The target is type I 3-dehydroquinate dehydratase from Enterobacteriaceae, in a chain that may be only one domain of the enzyme, which catalyses a step of the shikimate pathway. The binder covers a largely greasy surface: one face of a long helix, the exposed edge of a neighbouring strand, and the loops beside them. Threonines and a serine interrupt the grease on the helix, a lysine sits on the strand, and acidic residues gather near the helix's far end. The binder is a minibinder of 88 residues. It lays its first two helices against the target's long helix and runs its own first strand alongside the target's strand.

All structures and binding effects here are computed: sensible guesses from a model, not laboratory measurements.

Target: LSGLVDMIDLELFTGDDQVKETVAYAHAHDVKVVMSNHDFHKTPEAEEIIARLRKMQSFDADIPKIALMPQSTSDVLTLLTATLEMQEQ
Starting binder: MSEIEEAYEEIKEALKKNGKDKLLPHLEQIMKFLKENPDDIRTLSLMIENGDPSLILEKKDGGYIRFSLPKKDKKRGASVEEPDPSDN

The target's long helix includes Thr73 to Met86, and its edge strand runs from Ile63 to Leu68. The starting binder is the first incumbent. Each mutant is compared with the incumbent of its moment.

## Mutant 1: Ser45

Ser45 lies on the binder's first strand, against the target's Ala67. Is glutamate in place of Ser45 likely to make the binder stickier toward the target?

No, the predicted affinity is about unchanged, and the incumbent stays. Glu45 still rests on the target's Ala67. The longer, charged side chain gains no partner of its own here, which may be why little changes.

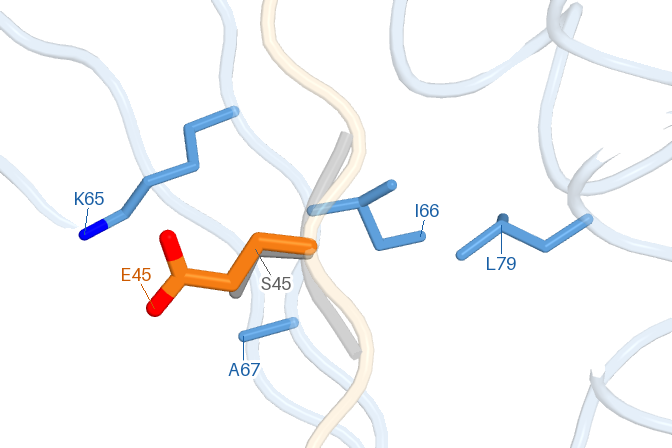
Glutamate in place of Ser45: old side chain gray, new one orange, and the target's Lys65, Ile66, Ala67 and Leu79 blue. Throughout, dashed lines are the polar contacts of just the one model drawn; the text follows the consensus of the predictions, so the two can differ.

## Mutant 2: Leu46

Next along the strand, the binder's Leu46 is buried among the target's Leu53, Leu79, Ala82 and Thr83, while its backbone hydrogen-bonds with that of the target's Ile66. Tell me whether the mutant with lysine in place of Leu46 gains or loses affinity for the target.

It loses affinity, by a large margin in the prediction, so the incumbent stays. The model can no longer place the binder reliably, so there are no new contacts to read. The likely reason is that a positive charge is costly to bury in a greasy pocket.

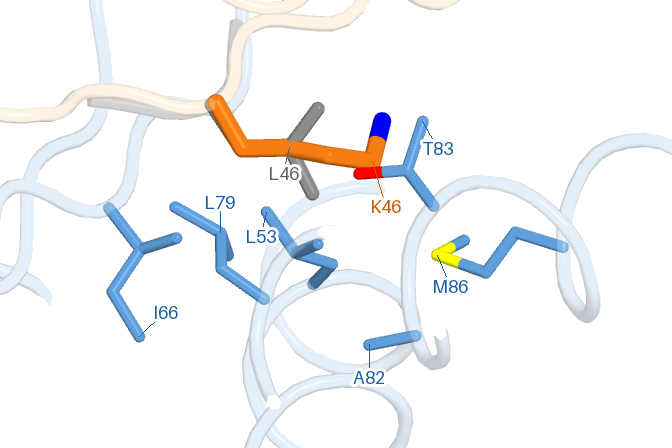
Lysine in place of Leu46, with the target's Leu53, Ile66, Leu79, Ala82, Thr83 and Met86.

## Mutant 3: Leu44 and Ser45

This mutant carries two replacements: alanine in place of Leu44, and again glutamate in place of Ser45. Leu44 touches the target's Pro70, Val76 and Leu79, and pairs backbone to backbone with Leu68. Ser45 touches Ala67. What happens to binding of the target when the binder carries both?

Binding probably improves, and by a large step; the pair is carried forward. Ala44 keeps the backbone pairing with the target's Leu68 and the contact with Pro70, but gives up Val76 and Leu79. Glu45 stays on Ala67. Since the glutamate alone did almost nothing, the gain seems to need the alanine, though alanine by itself is untested. The contacts do not explain the gain; perhaps a smaller side chain simply fits better here.

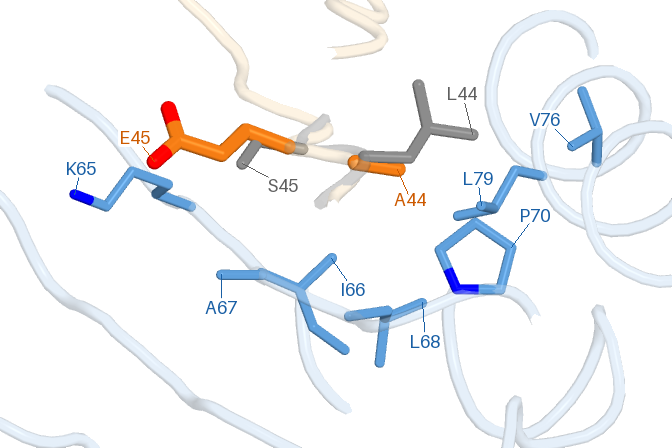
Alanine in place of Leu44 and glutamate in place of Ser45, with the target's Lys65, Ile66, Ala67, Leu68, Pro70, Val76 and Leu79.

## Mutant 4: Met47 and Leu69

Two replacements again: aspartate in place of Met47, and tryptophan in place of Leu69. Met47, on the first strand, lies along the target's Lys65. Leu69, in a loop, nestles against Thr83, Leu84 and Gln87, with a backbone hydrogen bond to Gln87. How does the pair alter the way the binder recognises the target?

Recognition worsens greatly, according to the prediction, and neither replacement is kept. Asp47 still touches the target's Lys65. Trp69 keeps the backbone bond to Gln87 and the contact with Thr83, reaches Leu80, and loses its packing on Leu84 and Gln87. The bulk of tryptophan may suit this spot poorly, but the pair cannot be separated here.

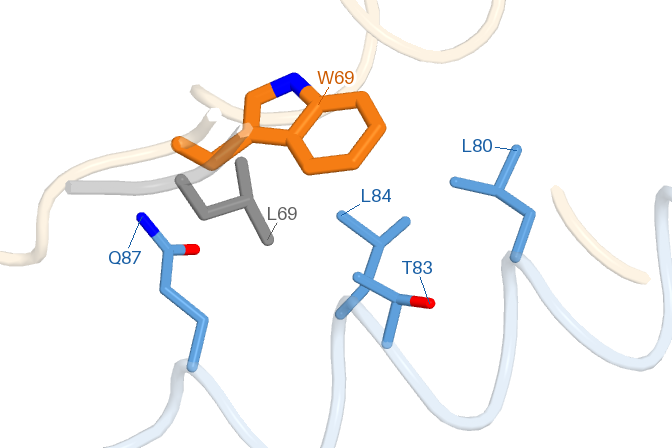
Tryptophan in place of Leu69, with the target's Leu80, Thr83, Leu84 and Gln87.

## Mutant 5: Ile4

Near the start of the binder's first helix, Ile4 sits on the target's Thr73 and Leu77. Does leucine in place of Ile4 favour binding or disfavour it?

It disfavours binding, the model expects, and the incumbent stays. Leu4 touches the same two target residues, so its own contacts do not account for the loss. Leucine and isoleucine are equally greasy and equal in size, which leaves side-chain shape as the plausible difference.

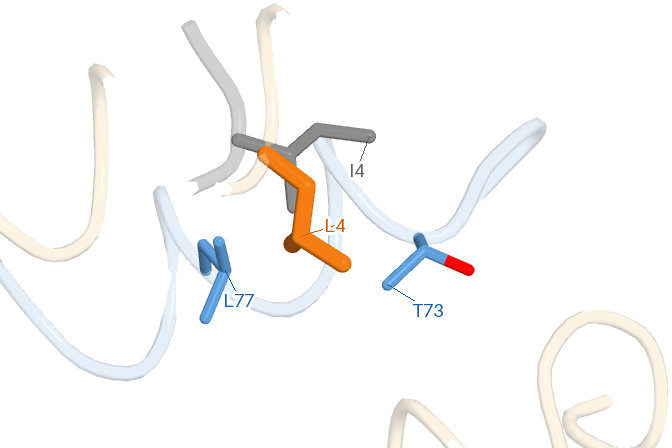
Leucine in place of Ile4, with the target's Thr73 and Leu77.

## Mutant 6: Glu45 and Pro53

Here glutamine replaces Glu45, which rests on the target's Ala67, and tyrosine replaces Pro53, which sits on the second strand against Met86 and Gln87. Does the pair leave the binding affinity of the binder intact?

No, affinity is predicted to drop, and the incumbent stays. Gln45 keeps Ala67, and Tyr53 keeps both its target neighbours and adds Thr83. More contact at position 53 does not rescue the mutant. Glutamine lacks glutamate's charge and tyrosine is far bulkier than proline, but nothing here tells which replacement does the harm.

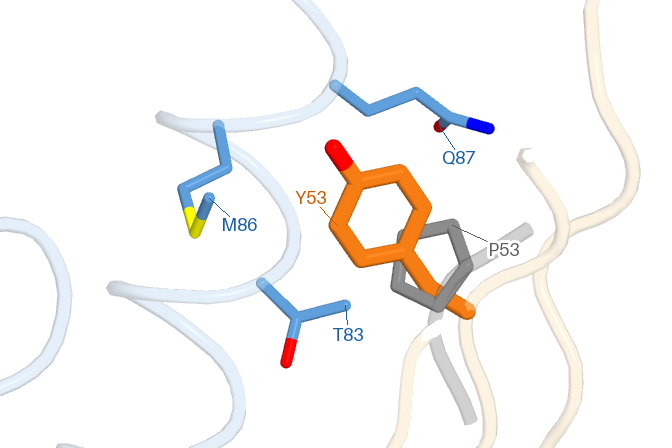
Tyrosine in place of Pro53, with the target's Thr83, Met86 and Gln87.

## Mutant 7: Ile4 again

The incumbent's Ile4 still covers the target's Thr73 and Leu77. Is methionine in place of Ile4 likely to make the binder stickier toward the target?

No, likely less sticky, so isoleucine remains. Met4 reaches the same two target residues, and the contacts again give no explanation. Methionine is unbranched and more flexible, so it may hold its place less firmly than isoleucine.

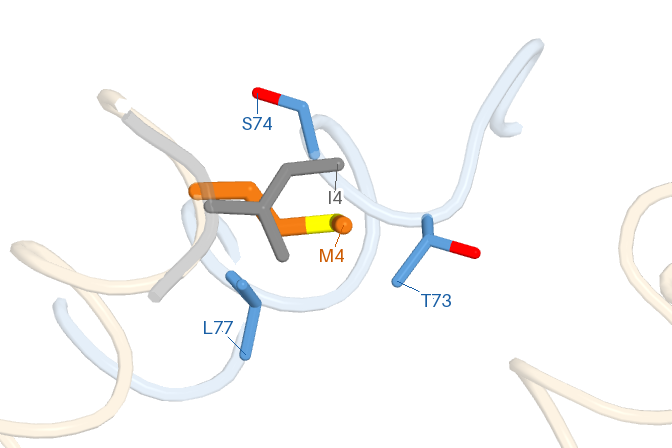
Methionine in place of Ile4, with the target's Thr73, Ser74 and Leu77.

## Mutant 8: Thr43 and Leu55

Glutamine replaces Thr43, which only grazes the target's Leu68, Met69 and Pro70 from the start of the first strand. Valine replaces Leu55, which presses on Leu79 and Leu80 from the second. Tell me whether this double mutant gains or loses affinity for the target.

It loses affinity, the model suggests, and both replacements are dropped. Gln43 still makes only glancing contact, now with Ala67, Leu68 and Pro70. Val55 keeps Leu79 and Leu80 and adds Thr83. Valine is smaller than leucine and may fill the greasy space less well, but the glutamine could share the blame.

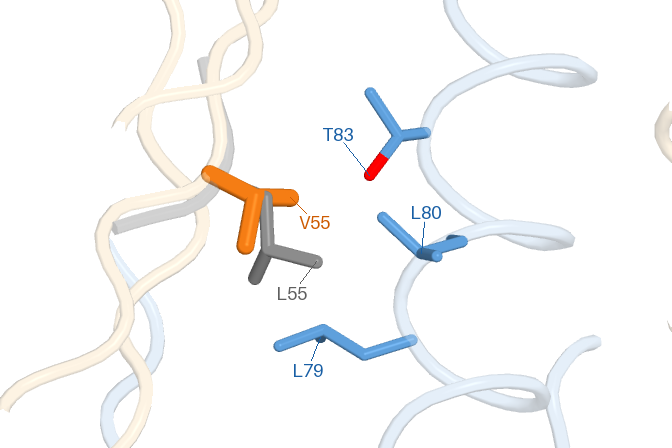
Valine in place of Leu55, with the target's Leu79, Leu80 and Thr83.

## Mutant 9: Ala7

One helical turn after Ile4, the binder's Ala7 touches only the target's Leu77. What happens to binding of the target when the binder carries glutamine in place of Ala7?

Binding probably improves, by a clear step, and Gln7 joins the incumbent. The new side chain hydrogen-bonds to the target's Ser74 and Thr78 and packs on Ser74 and Leu77. A longer side chain can cover more of the target's helix than alanine's single methyl group, which is the likely benefit.

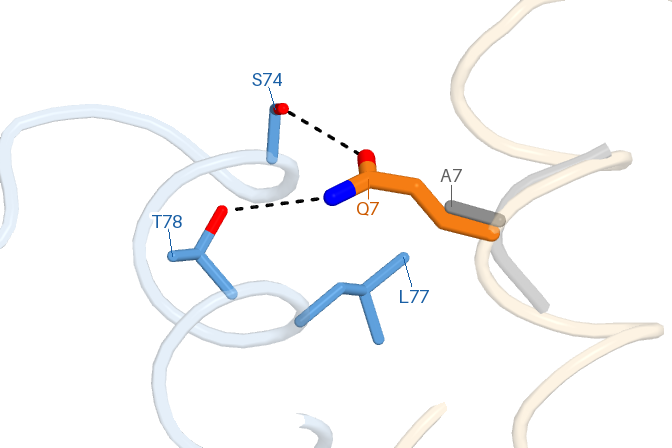
Glutamine in place of Ala7, with the target's Ser74, Leu77 and Thr78.

## Mutant 10: Tyr64

Tyr64, on the binder's third strand, has no steady contact with the target. How does tryptophan in place of Tyr64 alter the way the binder recognises the target?

Recognition worsens, in the prediction, and tyrosine stays. Trp64 has no steady target contact either, so any effect must be indirect. Elsewhere Gln7 loses its packing on the target's Ser74, and Ile11 loses Leu84. Perhaps the larger ring disturbs the binder itself, but the contacts cannot settle that.

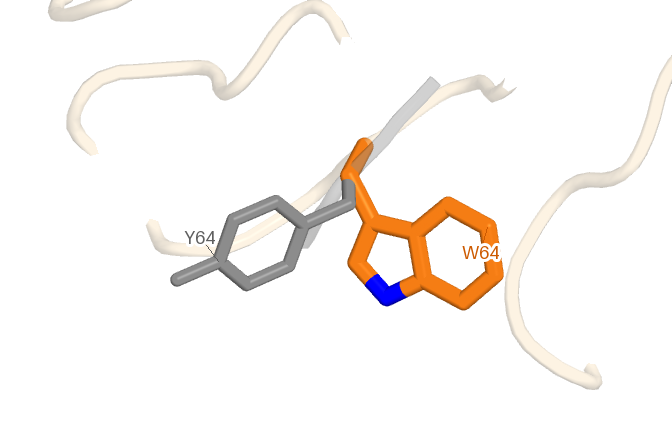
Tryptophan in place of Tyr64, with no target residue close enough to be drawn.

## Mutant 11: Leu55

Leu55 of the incumbent packs on the target's Leu79 and Leu80. Does isoleucine in place of Leu55 favour binding or disfavour it?

It disfavours binding, as far as the model can tell, and leucine is retained. Ile55 touches the same two target residues. Size and greasiness match, so the different branching of the side chain is the likeliest cause, although the contacts do not show it.

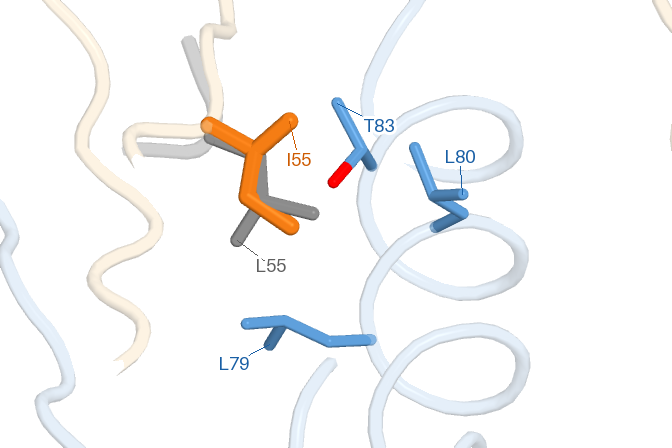
Isoleucine in place of Leu55, with the target's Leu79, Leu80 and Thr83.

## Mutant 12: Met47

Met47 lies along the target's Lys65. Does glutamate in place of Met47 leave the binding affinity of the binder intact?

Yes, affinity is predicted to be about intact, and the incumbent keeps its methionine. Glu47 still lies on Lys65. Attraction between opposite charges may make up for the lost grease.

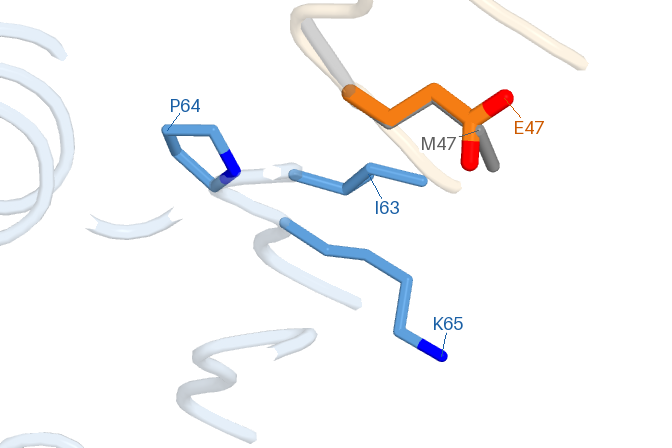
Glutamate in place of Met47, with the target's Ile63, Pro64 and Lys65.

## Mutant 13: Gln7 and Leu34

Phenylalanine replaces both Gln7 and Leu34. Gln7 hydrogen-bonds to the target's Ser74 and Thr78 and packs on Ser74 and Leu77. Leu34, on the second helix, covers Thr73 and Val76. Is the pair likely to make the binder stickier toward the target?

No, likely far less sticky, and both replacements are discarded. Phe7 keeps Ser74 and Leu77 but has no hydrogen bonds. Phe34 keeps Val76 and trades Thr73 for Ser72. Two bulky rings may crowd the meeting of the helices, though the mutant cannot say which matters more.

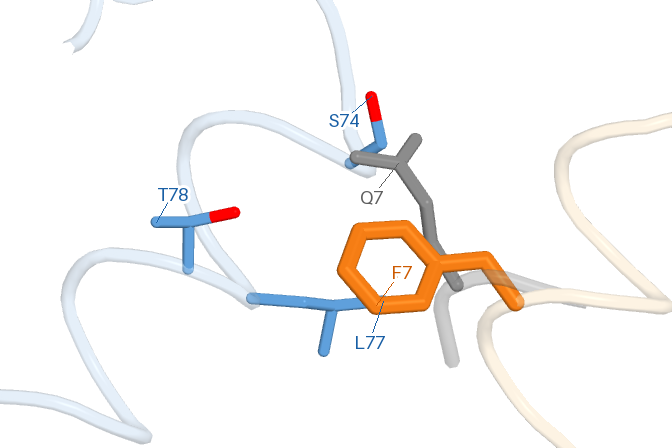
Phenylalanine in place of Gln7, the old binder laid onto the new pose, with the target's Ser74, Leu77 and Thr78.

## Mutant 14: Glu49

Late in the first strand, the binder's Glu49 rests on the target's Ile63. Tell me whether the mutant with valine in place of Glu49 gains or loses affinity for the target.

Neither; predicted affinity is about the same, and glutamate stays. Val49 keeps the contact with Ile63, and the binder's Met47 now touches Ile63 too. Valine's grease suits isoleucine, but at this spot that seems to buy little.

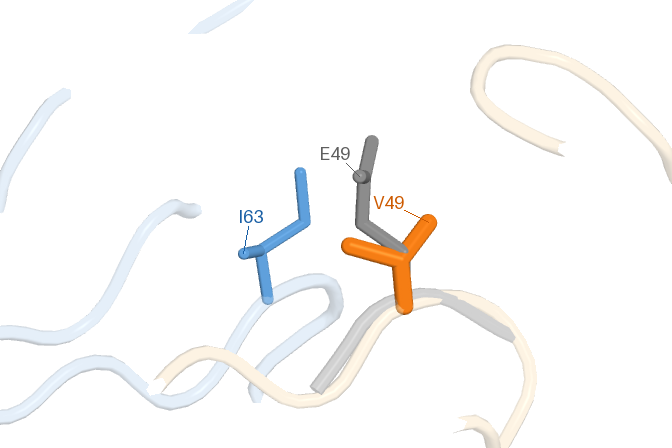
Valine in place of Glu49, with the target's Ile63.

## Mutant 15: Thr43

Thr43 makes slight contact with the target's Leu68, Met69 and Pro70. What happens to binding of the target when the binder carries serine in place of Thr43?

Binding probably stays about level, and threonine stays. Ser43 grazes the same three residues, while the binder's Glu45 now forms a salt bridge with the target's Lys65. Serine and threonine are both small and carry a hydroxyl, so a small effect is unsurprising.

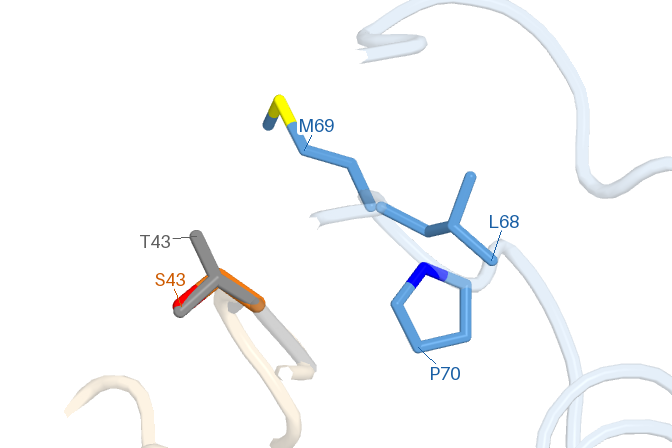
Serine in place of Thr43, with the target's Leu68, Met69 and Pro70.

## Mutant 16: Gln7

Gln7 holds its hydrogen bonds to the target's Ser74 and Thr78 and its packing on Ser74 and Leu77. How does methionine in place of Gln7 alter the way the binder recognises the target?

Recognition is roughly unchanged in the prediction, and glutamine stays. Met7 packs on Leu77 and Thr78 without the hydrogen bonds. Methionine is about as long as glutamine, so greasy contact may stand in for the polar ones.

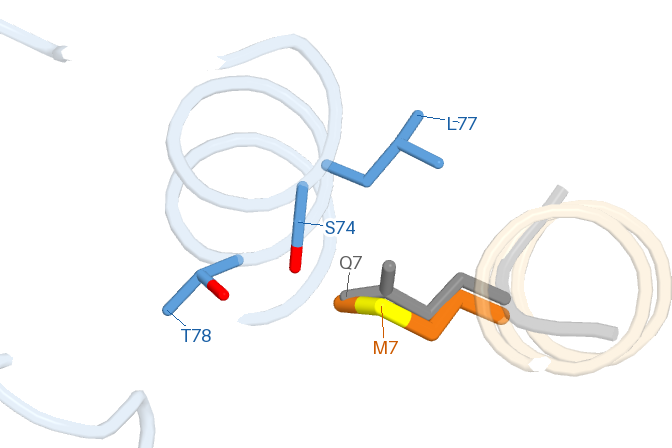
Methionine in place of Gln7, with the target's Ser74, Leu77 and Thr78.

## Mutant 17: Ala44 and Ser54

Glycine replaces Ala44, which pairs with the backbone of the target's Leu68 and touches Pro70. Glutamine replaces Ser54, on the second strand, which has no steady target contact. Does the pair favour binding or disfavour it?

Neither, it seems: the predicted change is negligible, and the incumbent stays. Gly44 keeps the backbone pairing but loses Pro70, and Gln54 finds no steady partner. The surviving backbone pairing may be what counts at position 44, though two opposing effects could also cancel.

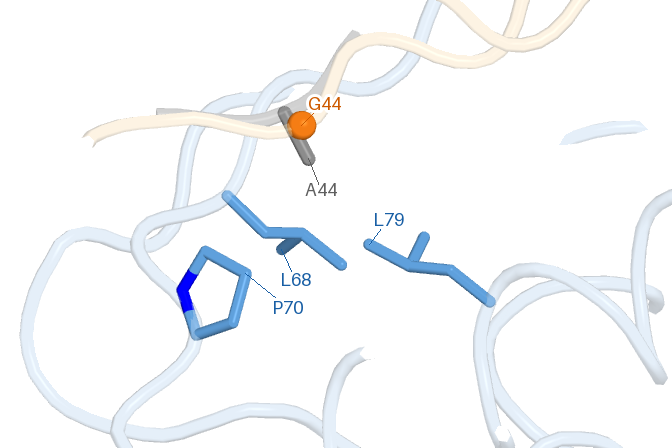
Glycine in place of Ala44, with the target's Leu68, Pro70 and Leu79.

## Mutant 18: Asn18

Toward the end of the binder's first helix, Asn18 has no steady contact with the target. Does arginine in place of Asn18 leave the binding affinity of the binder intact?

No, affinity is predicted to increase clearly, and Arg18 is carried forward. It packs on the target's Leu84 and forms a salt bridge with Glu85. A long, positive side chain reaching an acidic residue is the likely reason. The binder's Glu45 also pairs with Lys65 in this model.

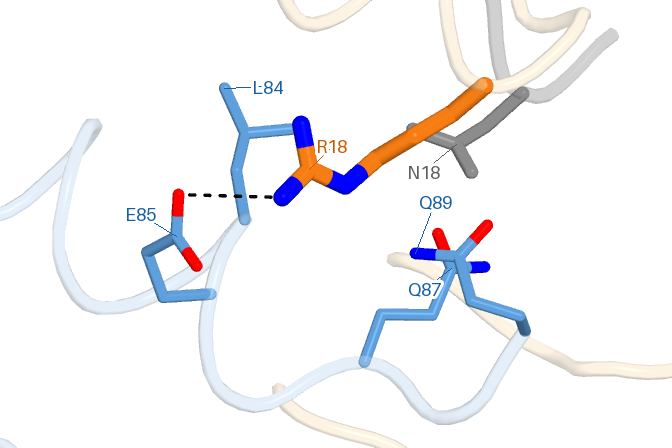
Arginine in place of Asn18, with the target's Leu84, Glu85, Gln87 and Gln89.

## Mutant 19: Ile4 once more

In the incumbent, Ile4 packs on the target's Thr73. Is phenylalanine in place of Ile4 likely to make the binder stickier toward the target?

No, likely less sticky, and isoleucine stays. Phe4 keeps Thr73 and adds Leu77, yet the extra contact does not help. The flat aromatic ring is probably a poorer fit than isoleucine's compact shape.

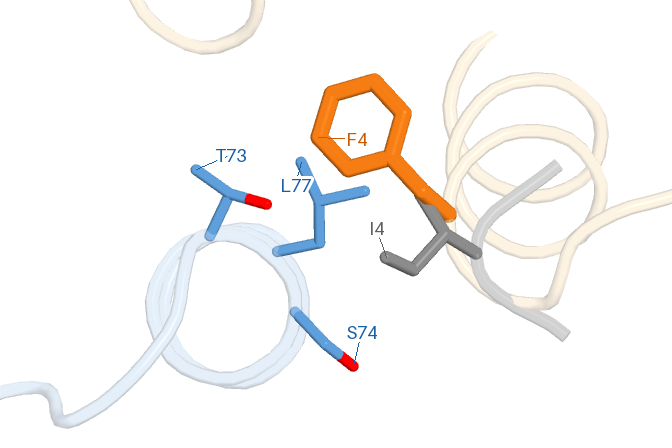
Phenylalanine in place of Ile4, with the target's Thr73, Ser74 and Leu77.

## The best design, and what the target wants

The overall best is the incumbent with Gln7, Arg18, Ala44 and Glu45, predicted to bind far better than the starting binder.

Final binder: MSEIEEQYEEIKEALKKRGKDKLLPHLEQIMKFLKENPDDIRTAELMIENGDPSLILEKKDGGYIRFSLPKKDKKRGASVEEPDPSDN

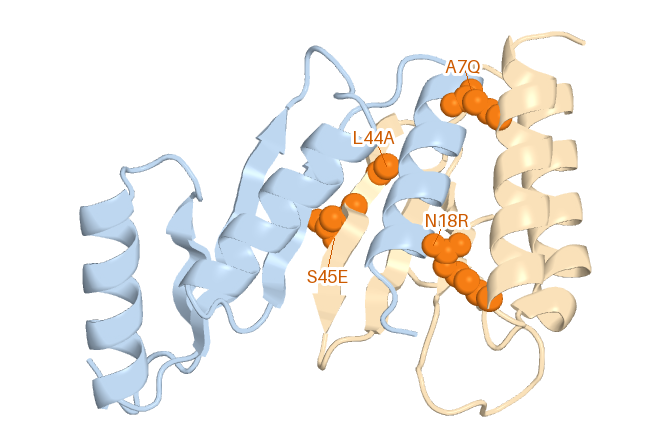
The whole final complex, target pale blue and binder pale orange, with the side chains that differ from the start as orange spheres.

What do the predictions favor against this target? On the first helix, position 4 wants isoleucine: leucine, methionine and phenylalanine all do worse, even with their contacts kept. Position 7 wants a longer side chain than alanine, and glutamine and methionine serve about equally, so its hydrogen bonds look helpful rather than essential. Phenylalanine there is suspect, but it was tried only alongside phenylalanine at position 34. Position 18 rewards a positive charge that can meet the target's Glu85.

On the first strand, backbone pairing with the target's edge strand goes with small side chains at position 44, where alanine, introduced together with Glu45, accompanies the largest gain. Position 46 needs grease; a lysine there is ruinous in the model. Positions 47 and 49 are tolerant: glutamate works as well as methionine at the first, beside Lys65, and valine as well as glutamate at the second. Glu45 is harmless by itself and can pair with Lys65.

On the second strand, position 55 favors leucine; isoleucine is worse, and valine was worse in company with another change. Tyrosine at 53 and tryptophan at 69 also appeared only in losing pairs, so caution is wiser than a verdict. Above all, the predictions favor keeping charge out of the greasy centre, and they show that an added contact does not guarantee a better predicted affinity.